# Fitting a minibinder to a response regulator

How can a small protein cover a patch of greasy side chains while also satisfying the charged and polar groups around it? That is the problem posed by this site on a two-component system response regulator from Actinomycetes, where valines, prolines and a tyrosine lie among arginines and exposed backbone.

The target sequence, possibly a single domain: MAGFAAGDGDRLAGAGLTTREGEVLRLMARGPSDAEIAAELVLGVETVTTQVAGALAKTGSRNRTQAVVAAYSSGFVDPRFPVR

The starting binder, 94 residues long: SSEASKKLIRNLNFDGHTAKELVDVFDNFIKIIKLDLDDIIANGGSDDDIDDLIDIAKVFYEVAAKQIDELGDSDDAKKAKAKIDAILDDFLNQ

A model of the two together, with the target as the first chain:
């Protein structure tokens, strides 16, 4: 199936985020730690840490701050409603 | 780079945000920066990386403060400005 349709998050569509990486990126925008994300998603902390690293790599980001700014700028995350 | 992030932040559109939503967005962003600062402190990193994150927090503050000013001079806007001032002051003094 070719690419995603245009819309929210389409600026990150070519980044290759998995579904789980996208979920983690949206939660990161609320400011929780990896442990807090793990509790929310009912995952092990090491799994979340791997997903964070994947999201950082795929957004070209050195840290959480850069990844979240990229998500806001692209429309992948609405700052008012970061979990959408 | 930090300069690219600052440019993106300055171009964010917060039209339609309420005063409370602007406070919440800023508070969340400071939490994210604190997590990255904790990582630098725990794992080693340069003073330049720390300075970059502090600068990014200040740029986001400027954008949030400008957007709150555009809401007018209501009690809600004044309270929101005081809250983001307090959040930034607390962040800078740790």
């Amino acid at each position: 199936m070719a690419g995603f349709a245009a819309g929210d998050g389409d600026r990150l569509a070519g980044a290759g985020l998995t579904t789980r990486e996208g979920e983690v990126l949206r939660l990161m925008a609320r400011g929780p730690s990896d442990a807090e994300i793990a509790a929310e998603l009912v995952l092990g902390v090491e799994t979340v840490t791997t997903q964070v690293a994947g999201a950082l790599a795929k957004t070209g980001s050195r840290n959480r701050t850069q990844a979240v700014v990229a998500a806001y700028s692209s429309g992948f995350v609405d700052p008012r409603f970061p979990v959408r | 780079s930090s300069e690219a992030s600052k440019k993106l932040i300055r171009n964010l559109n917060f039209d339609g945000h309420t005063a409370k939503e602007l406070v919440d967005v800023f508070d969340n962003f400071i939490k994210i920066i604190k997590l990255d600062l904790d990582d630098i402190i725990a794992n080693g990193g340069s003073d330049d990386d720390i300075d970059d994150l502090i600068d990014i927090a200040k740029v986001f503050y400027e954008v949030a403060a400008k957007q709150i000013d555009e809401l007018g001079d209501s009690d809600d806007a004044k309270k929101a400005k005081a809250k983001i001032d307090a959040i930034l002051d607390d962040f800078l003094n740790q």

All structures and outcomes here are computed predictions, and none has been measured in a laboratory. Each trial makes replacements in the current lead, the best binder so far, and they carry forward only if the variant ranks higher.

## Trial 1: Leu2, Glu39, Ile53, Tyr60

Q: What happens with leucine in place of Ser2, glutamate in place of Asp39, isoleucine in place of Leu53 and tyrosine in place of Phe60?

A: The variant ranks lower. Glu39 keeps the salt bridge to target Arg64, but in the binder's third helix Ile53 only grazes target Thr65 and Tyr60 loses target Tyr72. That looser packing may be responsible.

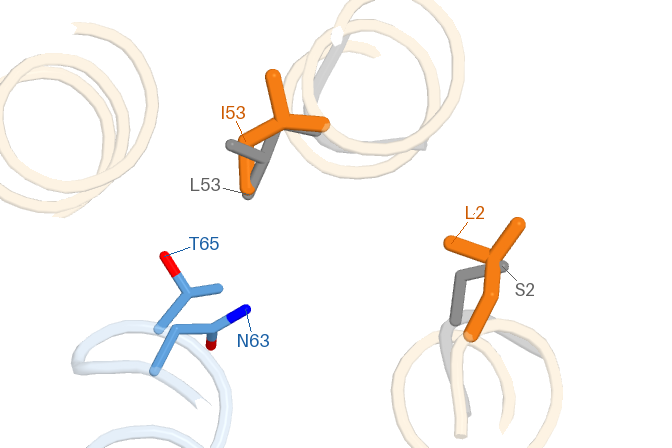
Isoleucine in place of Leu53 and leucine in place of Ser2, with old side chains gray, new ones orange, and target Asn63 and Thr65 blue. In every panel, a dashed line is a polar contact in that particular model; the text counts only contacts that most of the models share.

## Trial 2: Ala25, Gln31, Arg33, Ala60

Q: What about alanine in place of both Val25 and Phe60, glutamine in place of Lys31 and arginine in place of Ile33?

A: It ranks far lower, with no reliable placement on the target. The original residues touch target Pro79, Tyr72, Gly31 and Thr65, respectively. Shrinking two nonpolar side chains and charging a third plausibly removes too much packing.

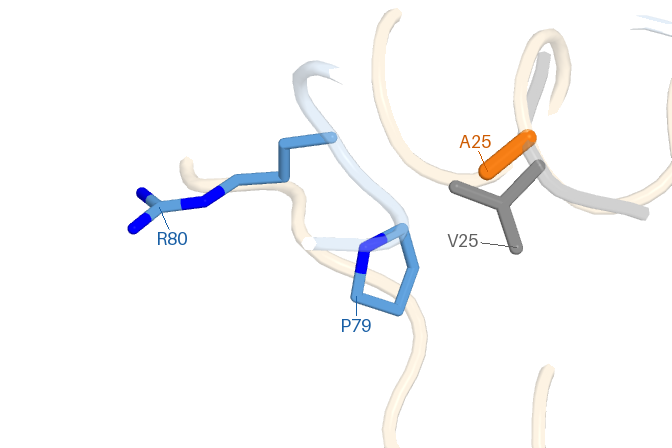
Alanine in place of Val25, overlaid on the earlier pose beside target Pro79 and Arg80.

## Trial 3: Tyr31, Phe32, Asp33, His52

Q: Suppose we put tyrosine in place of Lys31, phenylalanine in place of Ile32, aspartate in place of Ile33 and histidine in place of Asp52?

A: The design ranks far lower, and its docking is uncertain. In the binder's second helix, Ile32 nestles among target Ala29, Arg64, Thr65 and Val68. A ring may be too bulky there, and a neighbouring carboxylate costly to bury.

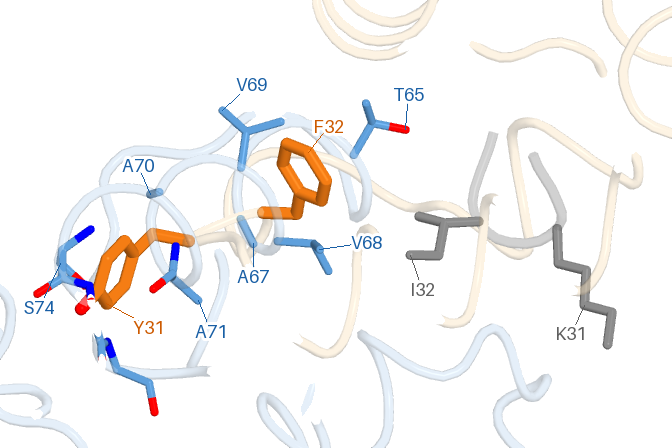
Phenylalanine in place of Ile32 and tyrosine in place of Lys31, overlaid on the earlier pose with target Thr65, Val68 and Val69.

## Trial 4: Ile25, Gly32

Q: How does the binder fare with isoleucine in place of Val25 and glycine in place of Ile32?

A: It ranks far lower. Residue 25 moves from target Pro79 to Pro82, while glycine gives up the close packing at 32. The salt bridges to target Arg64 also disappear. Lacking a side chain, glycine probably leaves a cavity and loosens the helix.

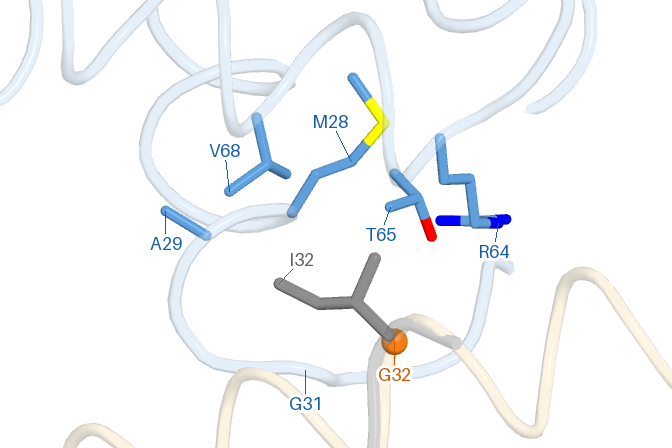
Glycine in place of Ile32, with target Ala29, Arg64, Thr65 and Val68.

## Trial 5: Arg5, Leu9, Lys29, Val33

Q: What follows from arginine in place of Ser5, leucine in place of Ile9, lysine in place of Phe29 and valine in place of Ile33?

A: This variant ranks far lower, and the binder shifts. Phe29, in the second helix, lies against target Thr65 and Val69. Lysine instead hydrogen-bonds to the target's Tyr72 and Ala29 backbone, which may not repay the cost of taking its charge out of water.

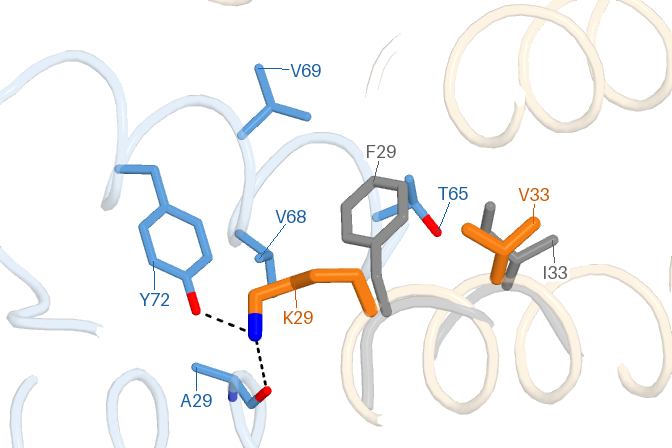
Lysine in place of Phe29 and valine in place of Ile33, with target Ala29, Thr65 and Tyr72.

## Trial 6: Asp21, Tyr36

Q: And aspartate in place of Glu21, with tyrosine in place of Asp36?

A: The pair ranks far lower, leaving no trustworthy model of the complex. Binder Asp36 forms a salt bridge with target Arg64 and hydrogen-bonds to target Thr65 and the backbone of both. A small carboxylate suits this start of a target helix, and tyrosine probably cannot reproduce that capping.

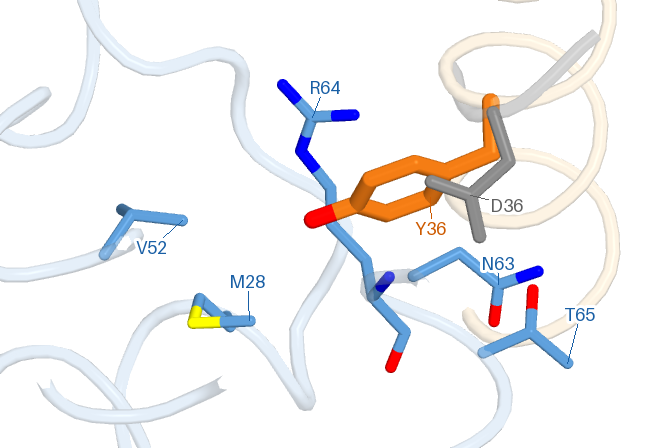
Tyrosine in place of Asp36, overlaid on the earlier pose with target Asn63, Arg64 and Thr65.

## Trial 7: Gln1, Asp29

Q: What do we get with glutamine in place of Ser1 and aspartate in place of Phe29?

A: A design that ranks far lower. Gln1 reaches target Arg62, while residue 29 trades packing against target Thr65 and Val69 for a hydrogen bond to target Tyr72. As with lysine, charge seems poorly suited to this largely nonpolar spot.

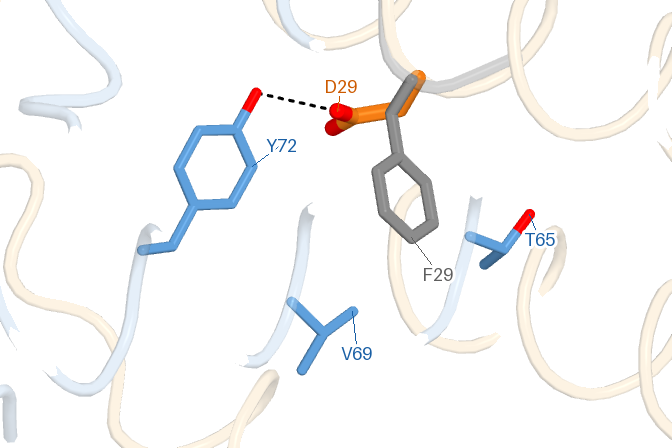
Aspartate in place of Phe29, with target Thr65, Val69 and Tyr72.

## Trial 8: Thr5, Glu49

Q: How about threonine in place of Ser5 and glutamate in place of Asp49?

A: This ranks higher and becomes the current lead. In the first helix, Thr5 rests on target Val69, which serine only brushes. In the third, Glu49 loses the salt bridge to target Arg62. Threonine's extra methyl group is the likelier benefit, though neither replacement is tested alone.

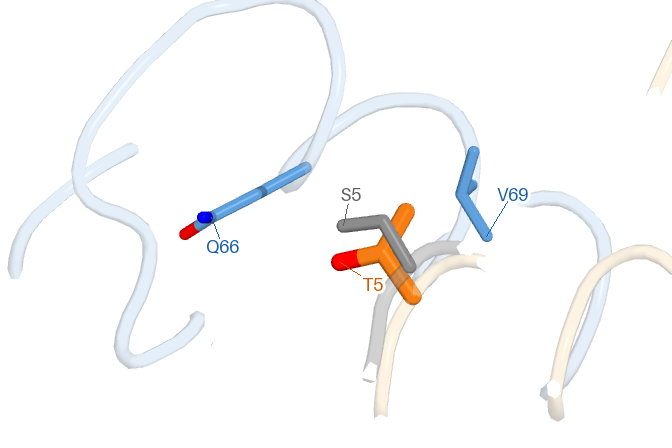
Threonine in place of Ser5, with target Gln66 and Val69.

## Trial 9: Ser21, Arg32

Q: What comes of serine in place of Glu21 and arginine in place of Ile32?

A: The result ranks far lower. Ser21 loses target Arg80. Arg32 hydrogen-bonds to the target's Pro32 backbone but leaves target Ala29 and Val68, and sits close to target Arg64. Lost packing and repulsion between like charges could both contribute.

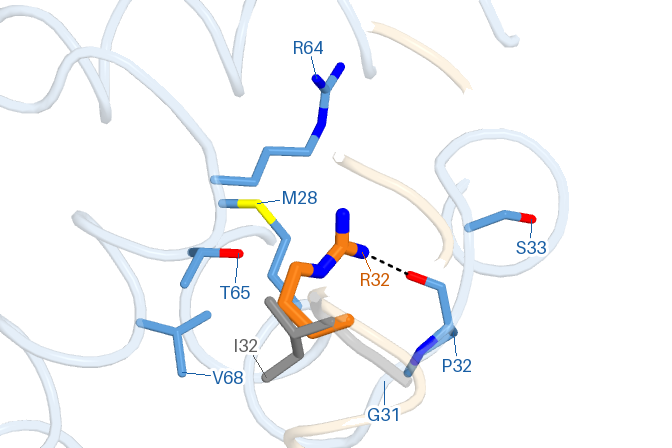
Arginine in place of Ile32, with target Pro32, Arg64 and Thr65.

## Trial 10: Tyr35, Tyr39

Q: Suppose tyrosine stands in place of both Leu35 and Asp39?

A: The binder ranks far lower. Tyr35 gains a hydrogen bond to target Arg64 but loses target Ser33, and Tyr39 finds no lasting partner. The salt bridges from binder positions 36 and 39 to that arginine vanish, probably a poor exchange for a neutral hydrogen bond.

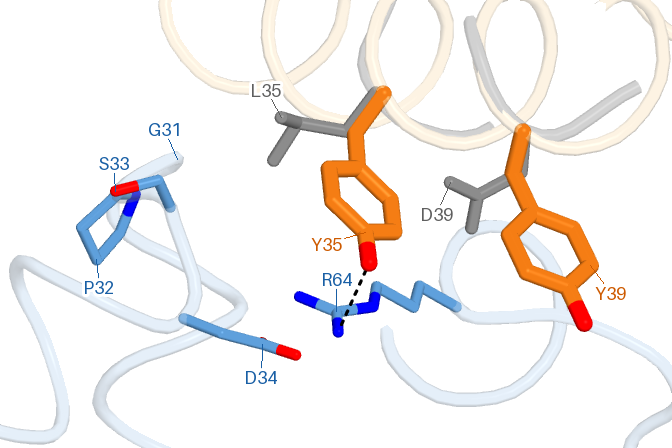
Tyrosine in place of Leu35 and Asp39, with target Ser33 and Arg64.

## Trial 11: Asp21, Leu29

Q: What happens with aspartate in place of Glu21 and leucine in place of Phe29?

A: The ranking is about the same. Asp21 still meets target Arg80, while Leu29 only skims target Thr65 and Val69. A smaller nonpolar residue appears acceptable at 29. Tolerance of Asp21 also points to Tyr36 as the trouble in trial 6.

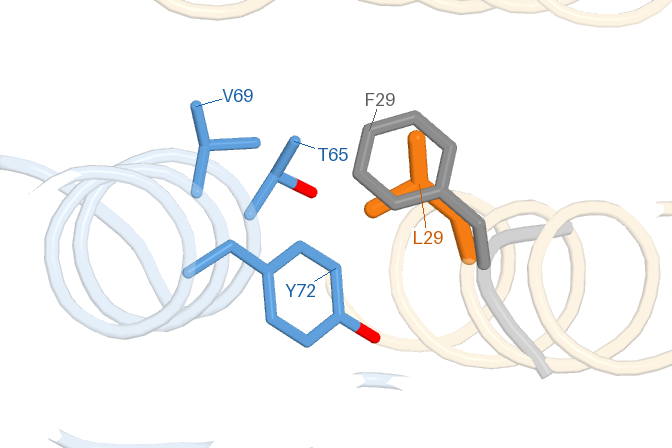
Leucine in place of Phe29, with target Thr65, Val69 and Tyr72.

## Trial 12: Met12, Met29

Q: And methionine in place of both Leu12 and Phe29?

A: It ranks about level with the current lead. Loop residue 12 keeps target Tyr72 and swaps target Ser73 for Val69, while Met29 turns to target Val68 and Tyr72. These flexible, nonpolar side chains seem to find equivalent packing.

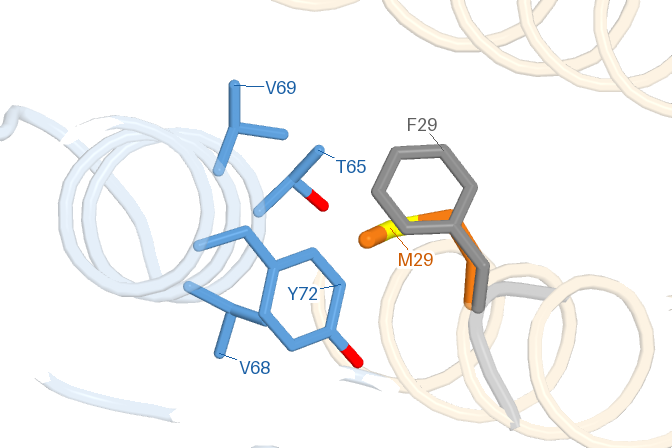
Methionine in place of Phe29, with target Val68 and Tyr72.

## Trial 13: Asp1, Tyr14, Leu39, Phe53

Q: What about aspartate in place of Ser1, tyrosine in place of Phe14, leucine in place of Asp39 and phenylalanine in place of Leu53?

A: Together they rank far lower. Phe53 adds contact with target Asn63, but loop residue 14 loses target Pro79, and neither binder position 36 nor 39 retains its salt bridge to target Arg64. Leaving that charge unpaired is again a plausible cause.

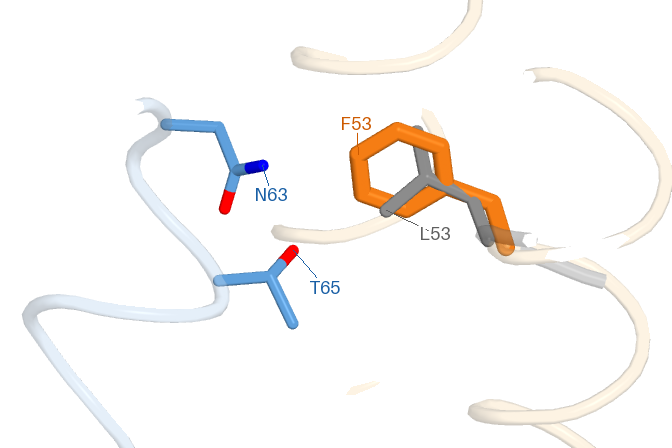
Phenylalanine in place of Leu53, with target Asn63 and Thr65.

## Trial 14: Thr32, Asp35

Q: How do threonine in place of Ile32 and aspartate in place of Leu35 fare?

A: They rank far lower. Thr32 hydrogen-bonds to the target's Met28 backbone but no longer fits closely against target Ala29, Thr65 or Val68. Asp35 merely brushes target Arg64, forming no salt bridge. Polar groups apparently cannot make up for the lost hydrocarbon.

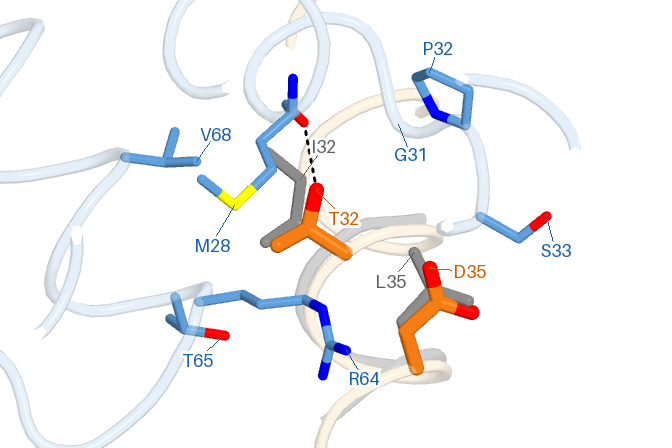
Threonine in place of Ile32 and aspartate in place of Leu35, with target Met28, Ser33 and Arg64.

## Trial 15: Lys8, Val17, Arg21, Val32

Q: What follows from lysine in place of Leu8, valine in place of both His17 and Ile32, and arginine in place of Glu21?

A: The variant ranks higher and takes over as the current lead. From the second helix, Arg21 hydrogen-bonds to the backbone of target Pro79 and Phe81 and lies against target Arg80 and Pro82. Arginine can donate to backbone carbonyls, as glutamate cannot, which may explain the gain. Among its companions, Val17 adds target Pro79, Lys8 keeps leucine's contacts, and Val32 gives up only target Ala29.

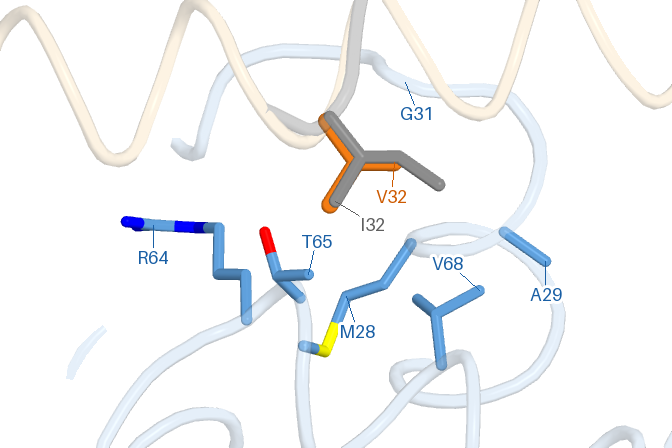
Valine in place of Ile32, with target Ala29, Arg64, Thr65 and Val68.

## Trial 16: Glu21, Ile32

Q: Suppose we now put glutamate in place of Arg21 and isoleucine in place of Val32?

A: This ranks lower. Ile32 regains target Ala29, but the hydrogen bonds from position 21 disappear and Val17 slips off target Pro79. That supports a role for Arg21, although its effect remains entangled with that of Val32.

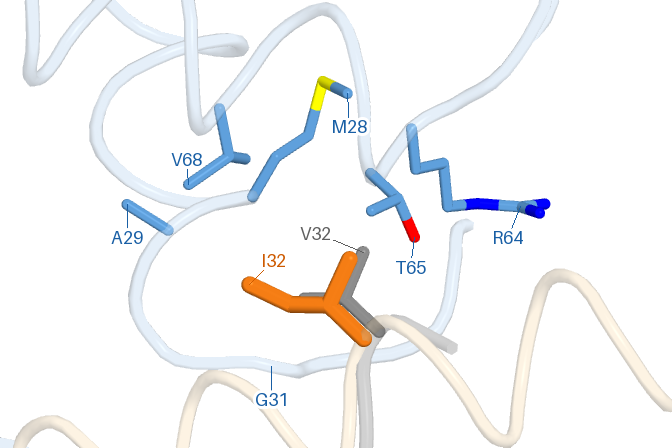
Isoleucine in place of Val32, with target Ala29, Arg64, Thr65 and Val68.

## Trial 17: Leu8, Val33

Q: What comes of leucine in place of Lys8 and valine in place of Ile33?

A: The ranking hardly moves. Either side chain at 8, in the first helix, covers target Val69 and Ser73, suggesting that the carbon chain matters more than charge. The shorter Val33 has only a light touch on target Thr65.

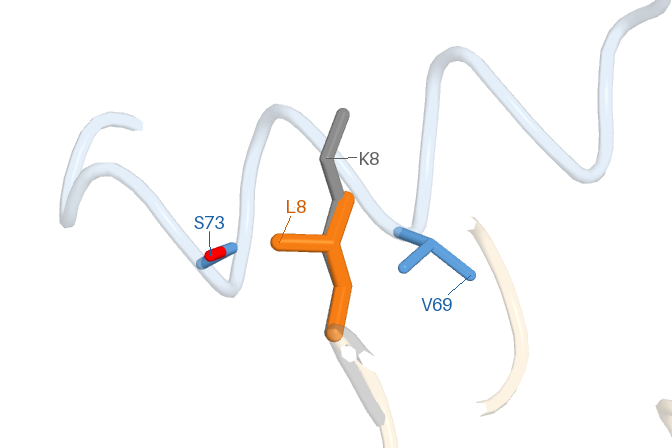
Leucine in place of Lys8, with target Val69 and Ser73.

## Trial 18: Val33, Thr46

Q: And valine in place of Ile33, with threonine in place of Ser46?

A: Again it ranks about the same, so the current lead stays. Loop residue 46 makes no lasting target contact in either form. Val33 once more eases away from target Thr65, so that particular contact appears dispensable.

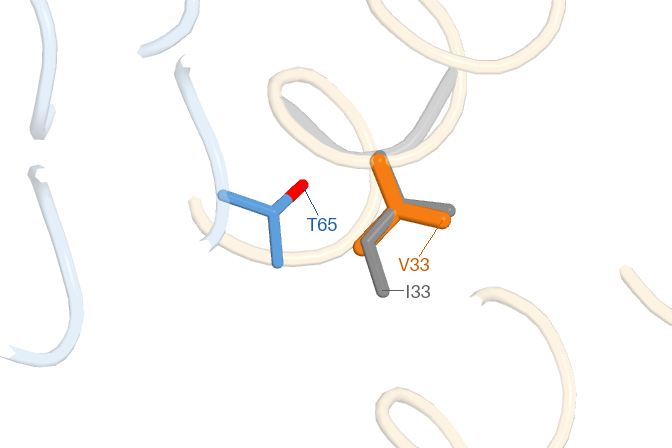
Valine in place of Ile33, with target Thr65.

## Trial 19: Gln5, Ala17, Met35, Asn53

Q: What happens with glutamine in place of Thr5, alanine in place of Val17, methionine in place of Leu35 and asparagine in place of Leu53?

A: The design ranks far lower and sits differently on the target. Met35 leaves target Arg64 to lie along target Gly31 to Ser33, and Asn53 hydrogen-bonds to target Thr65. Binder positions 5, 8 and 9 all release target Val69, and Ala17 loses target Pro79 and Arg80. These losses probably outweigh the new contacts.

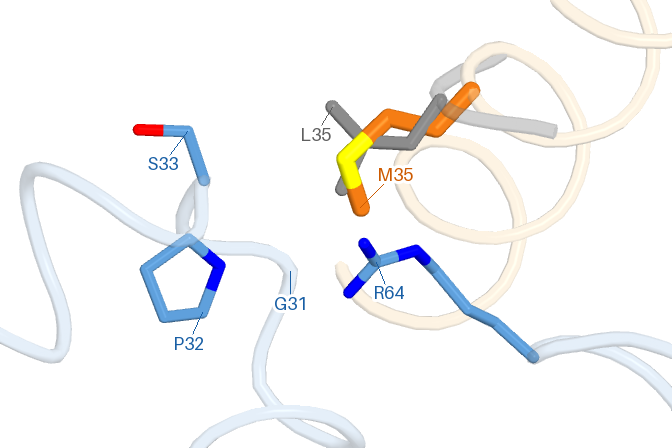
Methionine in place of Leu35, with target Gly31, Pro32, Ser33 and Arg64.

## What this target wants

The best design comes from trial 15 and ranks far higher than the start, with a confidently predicted interface. It carries Thr5 and Glu49 from trial 8, together with Lys8, Val17, Arg21 and Val32.

Its sequence: SSEATKKKIRNLNFDGVTAKRLVDVFDNFIKVIKLDLDDIIANGGSDDEIDDLIDIAKVFYEVAAKQIDELGDSDDAKKAKAKIDAILDDFLNQ

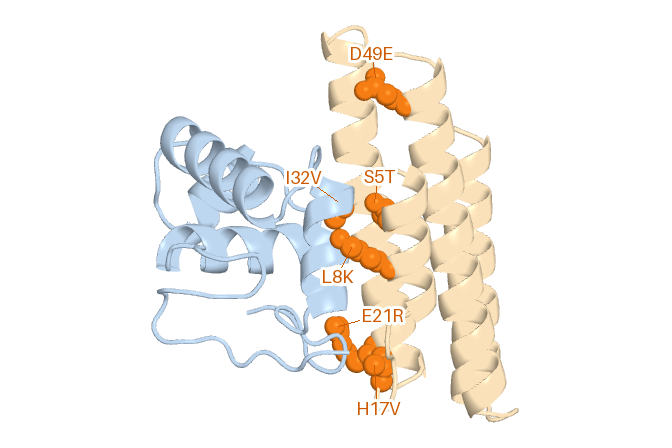
The final complex, with the target pale blue, the binder pale orange and side chains that differ from the start as orange spheres.

The predictions favor an interface built around the binder's second helix. Position 32 suits valine or isoleucine against target Arg64, Thr65 and Val68, and position 29 accepts phenylalanine, leucine or methionine. Beside this nonpolar core, the favored arrangement has Asp36 capping the target helix, with Leu35 and an acidic residue at 39 also engaging target Arg64.

At the edges, the predictions favor Thr5 and hydrocarbon at 8 and 9 over target Val69, and Val17 with Arg21 along the target loop from Pro79 to Pro82.

Because replacements come in groups, individual preferences remain inferences. The pattern argues against charge at 29, against glycine, aromatic or polar residues at 32, and against removing the carboxylate at 36 or 39. Above all, it warns against giving up core packing for a new hydrogen bond.